# Design review: a minibinder for an SseB N-terminal domain-containing protein

Target, an SseB protein N-terminal domain-containing protein from Planctomycetota: MEFVSESEVNEVLSSQGIEHDPRGDEKIFLKMNAGDEHVRLHLSTAESPVEPADGATVISVEMERLPQVIEHIIHLLHMDQILLVPVGKWRKVFDAVAFSLAENEDWQEIDAAATVELNTRDPLLCEPQDFHTLIALIGALMNDADSEGQGMLMISPAAPILIEVNPAGAIRIDLGNQVLADELEDAFVR

Starting binder, 66 residues: GMTFEEFLKEVIEEIEEMIEFAEKQREKAKREGDEKLEKILEKYIFMLERRHEKQVDVLERLLANQ

Predicted starting complex, target first:
């Protein structure tokens, strides 16, 4: 995992039809503008206060399963690269997970390398060798009692895929075409 | 808005507070014989101390260039 330029994220967002949704002062909100091919899924726990977007297919999951479900989604969608972007800024994420990941050596190296990036949303570029650390990070965010504002966005540079992880027990998935949705539907219809 | 210098000072102060709290929790875990929690807190404090050192270094370089 390494930080990359925020300008690189903006280019990816533009190419995928993903726009900023101007609703927050210190938080980033993204929406996909994919027209008729836009597919929305909402995975949540029964206890989650997070409301699904209009027109989203709602799937019930257990909180303990969310990190494994995300890992499965990454595999099903063939995501070879993931741009990881905090909803707030990195400082809040790093603070929220520091205790839970204190024994994670891969994350410790990322924590030690982050200096000016703590005040930014500069994405972490994740490749397949980083996915175990990515899943550990998501698990740590989900276990944090004060999770508001520590949400995480996962963006594909290669396909119109936007995933928002909400630590309040919800995952929003926006897909820019039905082919991508069909791959997920086969897995979750079971 | 907040300058970069003000941001760095705020981050450093927060790290110092987190370390102080974590050290008190480590001492409590030691007194109570909770060796597993004591070990986790030692690693957490080490991570925070590395972060603190890096942020202080950035601030010192910033101030030296004024």

The site is a mostly helical surface running from target R91 to N119, with nonpolar side chains such as F99 and L118 among the acids D95, E103, E109 and D111. The binder's first helix lies along target R91, V116, L118 and N119, while its second reaches from F99 across to T115.

All structures and binding outcomes here are predictions, with no measurements behind them. Each mutant is built on and compared with the template, the best design so far.

## I40K

With I40K, predicted binding is greatly improved. Binder I40, in the second helix, rests against target F99. Lysine keeps that contact and also reaches target E103, while binder Q55 loses its hydrogen bond to the target A114 backbone. Lysine probably suits this spot because its hydrocarbon stem can cover the ring while its charge sits near an acid, although no salt bridge is modelled. This mutant becomes the template.

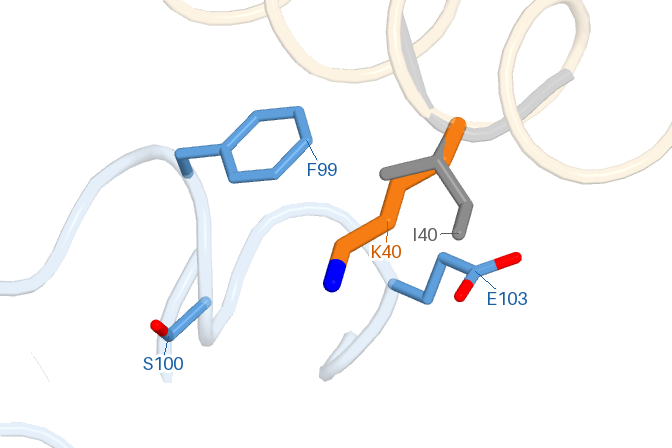
I40K beside target F99, S100 and E103, with the old side chain in gray, the new one in orange and target residues in blue. Each close-up shows one of several predicted models, with close polar atoms joined by dashes; the text counts only contacts that most of the models share.

## K54L

K54L makes the design far less likely to bind, by the model. Binder K54 lies against target T115, whereas leucine only grazes T115 and A112. Binder R50 gains a contact with target A112, but the shorter, uncharged side chain seems a poor substitute on this acidic surface. K54 stays.

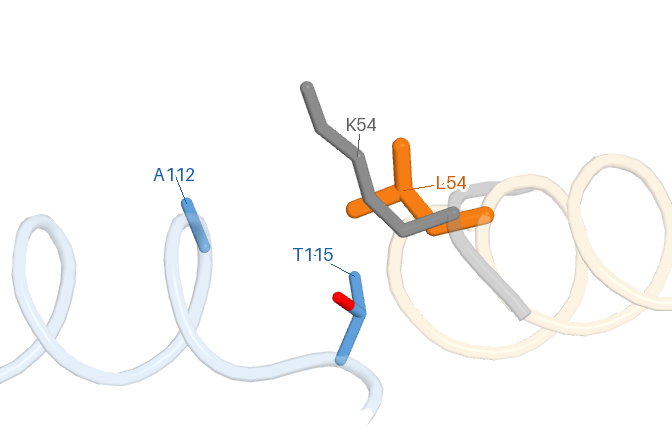
K54L with target A112 and T115.

## R51S and Q55T

Together, R51S and Q55T sharply reduce predicted binding. Binder R51 forms salt bridges with target D95 and D111 and hydrogen-bonds to the F94 backbone. Serine does none of this and merely brushes target R91. Threonine at binder position 55 trades the glutamine's hydrogen bond to the target T115 backbone for one to R91.

Binder R50 picks up target D111, but binder E14 loses its salt bridge to target R91. Long polar side chains appear necessary to span this region, though the two edits cannot be judged separately. Neither is kept.

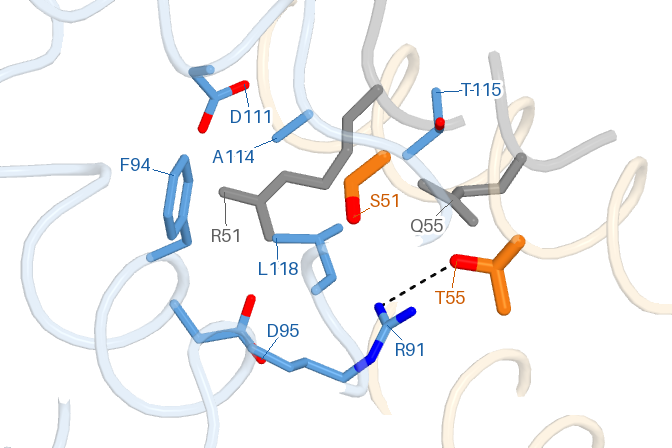
R51S and Q55T with target R91, F94, D95, D111, A114, T115 and L118.

## M47L

Predicted binding is reduced by M47L. Binder M47, midway along the second helix, touches target A98, Q108 and D111, and leucine retains only D111. Binder R50 gains a hydrogen bond to the target Q108 backbone and a contact with A112. The branched leucine may reach less well than flexible methionine in this template, which keeps M47.

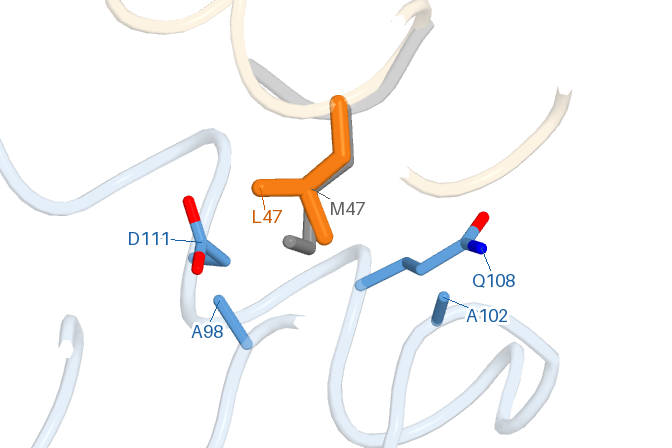
M47L with target A98, A102, Q108 and D111.

## E14K and K54F

The mutant carrying E14K and K54F is much less likely to bind, by the model. In the template, binder E14 pairs with target R91 despite lying near the like-charged D95, and binder K54 meets target T115. The mutant cannot be placed reliably, so its contacts are unknown. Charge reversal beside R91 and a bulky ring at position 54 are both plausible causes, and both edits are dropped.

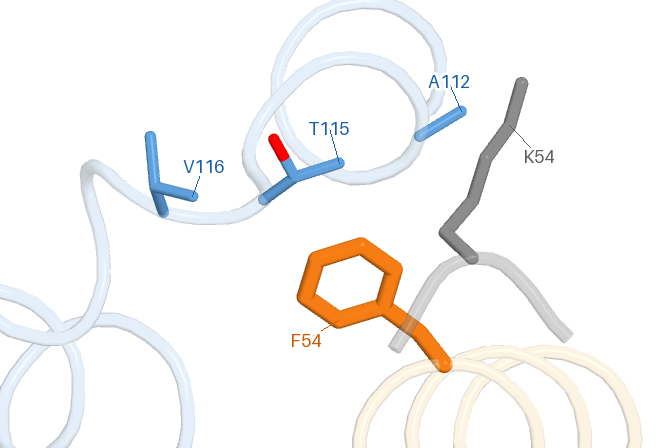
K54F with target A112, T115 and V116.

## Y44R

Y44R brings a large reduction in predicted binding. Binder Y44, in the second helix, lays its ring against target A98 and F99. With arginine, the model finds no trustworthy arrangement of the complex. A flexible, charged side chain is presumably a poor cover for this nonpolar patch, so Y44 remains.

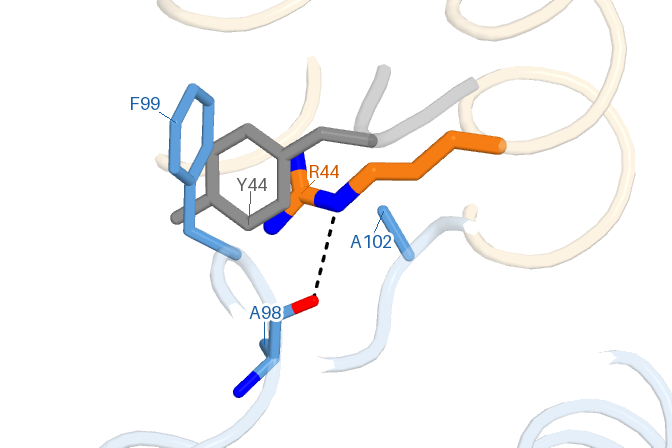
Y44R with target A98, F99 and A102.

## Y44D

Predicted binding is also greatly reduced with Y44D. The binder adopts a different pose, in which the aspartate makes no lasting contact with the target. With both charges faring badly, the likely problem is loss of the tyrosine's fit against target A98 and F99. The edit is discarded.

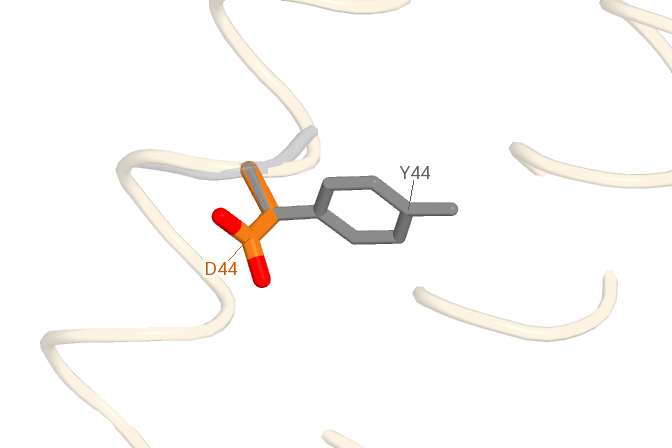
Y44D with the old binder laid onto the new pose, where no target residue is near enough to draw.

## V11A and Y44H

Combining V11A with Y44H leaves the design far less likely to bind, by the model. Yet binder A11 still touches target R91, and binder H44 still meets target A98 and F99. Binder L37 and R50 even gain contacts, so the contact pattern does not explain the result. The smaller side chains may fill their places less well, but neither can be singled out. The template keeps V11 and Y44.

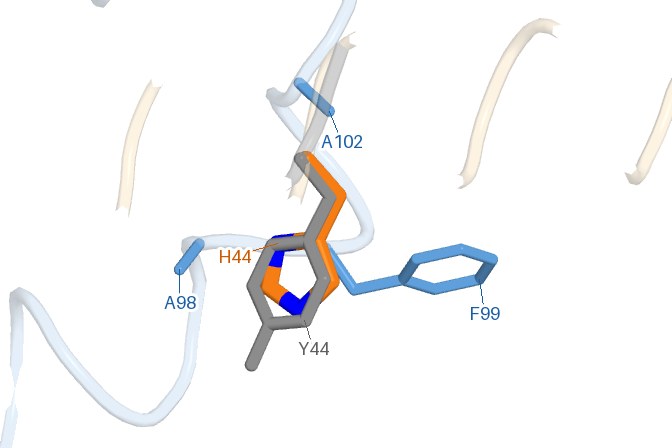
Y44H with target A98, F99 and A102.

## M18W and K43A

M18W with K43A improves predicted binding. In the first helix, binder M18 only skims target D95, and the larger tryptophan settles against it. In the second, alanine keeps the contacts that binder K43 makes with target A102 and E103. Elsewhere, binder M47 gains target A102, and binder Q55 lies against target T115 and recovers its bond to the A114 backbone.

More bulk at position 18 and less at 43 may let the helices sit more snugly, but the credit belongs to the pair. Both edits enter the template.

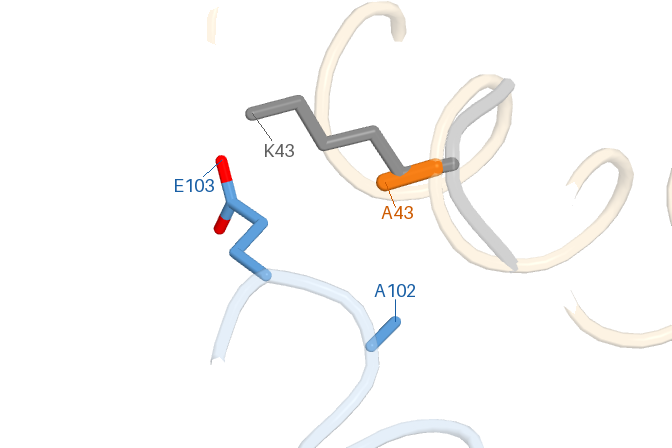
K43A with target A102 and E103.

## A43D

With A43D, predicted binding is steeply reduced. Binder A43 faces target A102 and E103, and the aspartate mutant has no dependable placement. Since both lysine and alanine are accommodated here, repulsion from E103 is a likelier explanation than size. A43 is retained.

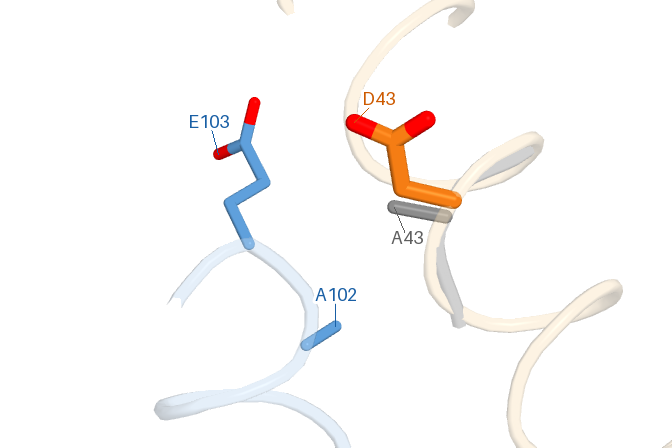
A43D laid onto the earlier design's pose, with target A102 and E103.

## E10D and L37W

Predicted binding is essentially unchanged by E10D and L37W. Binder E10, in the first helix, both lies along target R91 and forms a salt bridge with it, while the shorter aspartate keeps only the bridge. Tryptophan at binder position 37 makes fuller contact with target F99 than leucine does. That added contact brings no net gain, and the template stands.

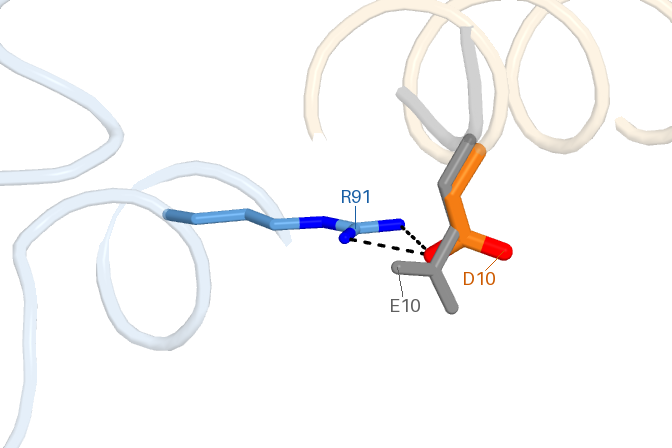
E10D, from the double mutant, with target R91.

## E10D

E10D alone leaves predicted binding about the same. Aspartate again keeps the salt bridge to target R91 and gives up the side-by-side contact, suggesting that charge matters more than length here. It also implies that L37W contributes little in the preceding mutant. E10 stays.

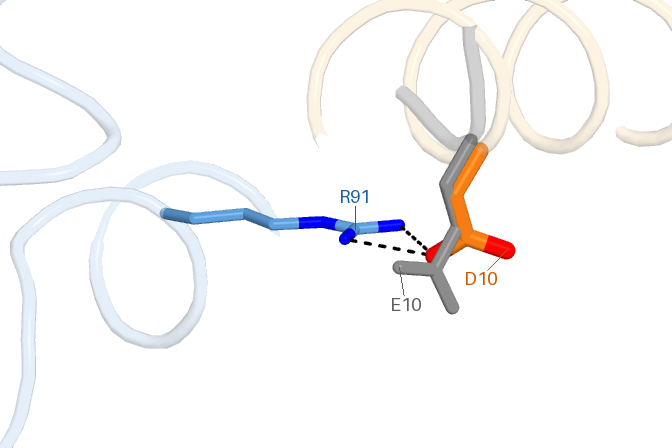
E10D as a single edit, with target R91.

## F4Y and M47L

The mutant with F4Y and M47L is more likely to bind, by the model. Tyrosine at binder position 4, near the start of the first helix, preserves the phenylalanine's contact with target V116. Leucine at binder position 47 keeps target D111 but loses A98 and A102. Binder K40 gains target S100 and binder R51 rests against target F94, while binder Q55 lies less closely against target T115.

These shifts do not clearly explain the gain. M47L alone reduces predicted binding on an earlier template, but M18W and K43A have been added since, so the difference cannot be assigned to F4Y. Both edits are carried forward.

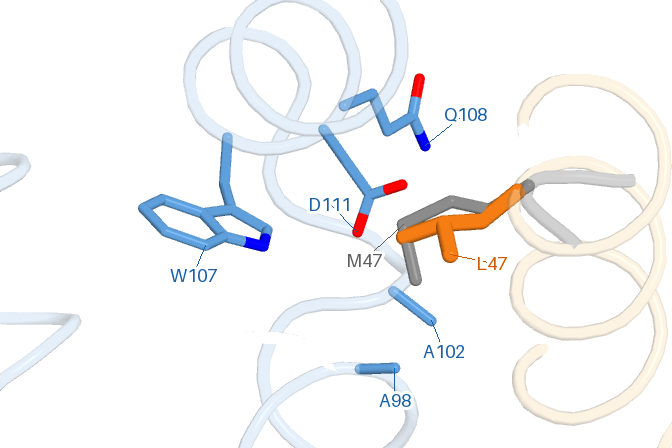
M47L with target A98, A102, W107, Q108 and D111.

## E10G and K39A

E10G together with K39A reduces predicted binding. Glycine at binder position 10 loses the salt bridge and all steady contact with target R91. Binder position 39 only brushes target E103, whether lysine or alanine. Along the first helix, binder Y4 loses target V116 and binder F7 loses target R91 and L118, although binder R50 and V58 gain contacts.

Glycine removes a charge and tends to destabilize helices, making it the likelier cause, but it is not tested alone. Neither edit is adopted.

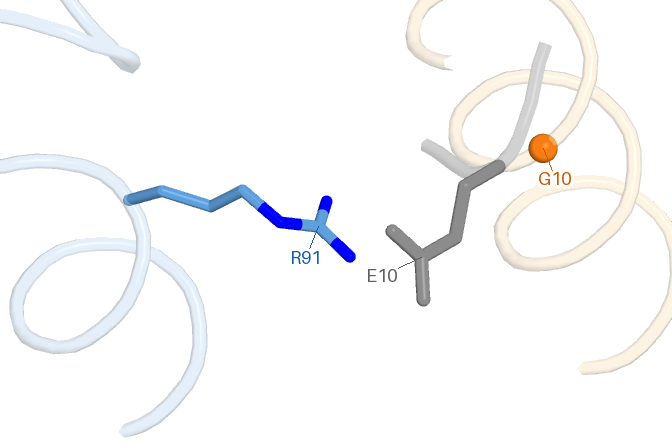
E10G with target R91.

## K40S and A43K

K40S and A43K make the design much less likely to bind, by the model. The template's K40 spans target F99, S100 and E103, with its A43 against target A102 and E103. The mutant's position on the target is too uncertain to read contacts from. Earlier templates accommodate K43, so suspicion falls on the short serine, which probably cannot cover F99. The edits are not separated, however, and both are discarded.

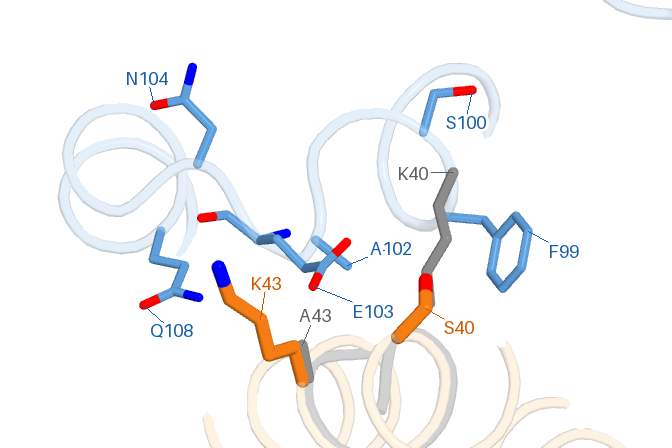
A43K and K40S laid onto the earlier design's pose, with target F99, S100, A102, E103, N104 and Q108.

## The resulting design

The best design carries F4Y, M18W, I40K, K43A and M47L. Its predicted binding is greatly improved over the start, and its interface is modelled with confidence.

Final binder: GMTYEEFLKEVIEEIEEWIEFAEKQREKAKREGDEKLEKKLEAYIFLLERRHEKQVDVLERLLANQ

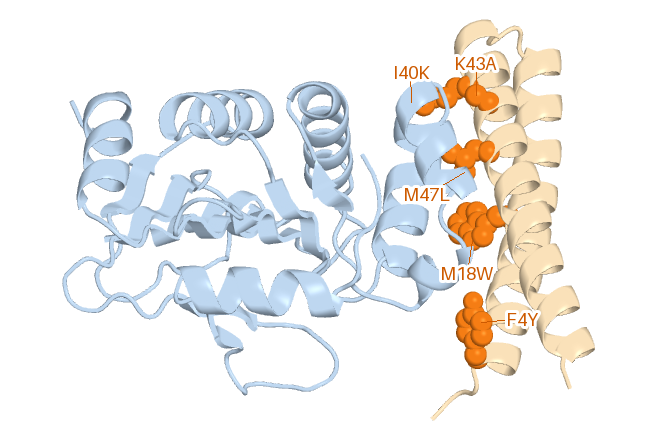
The final complex, with the target in pale blue, the binder in pale orange and side chains that differ from the start as orange spheres.

## What this target wants

Around target A98 and F99, the predictions favor tyrosine at binder position 44, nonpolar L41 beside it, and lysine at 40 reaching toward target E103. Alanine is sufficient at binder position 43. In the middle of the site, they favor keeping binder R51 between target D95 and D111, R50 by target E109, and K54 and Q55 by target T115, though R50 is never varied and R51 and Q55 only together.

On the first helix, the favored designs meet target R91 with acids at binder positions 10 and 14, flanked by F7 and V11, and set an aromatic ring at position 4 against target V116. Either acid serves at 10. Binder W18 and L47 are supported only alongside their partner edits.

The predictions argue against a charge at binder position 44, an acid at 43 and leucine at 54. From paired edits, they also caution against shortening 40, 51 and 55, or removing the acids that face target R91.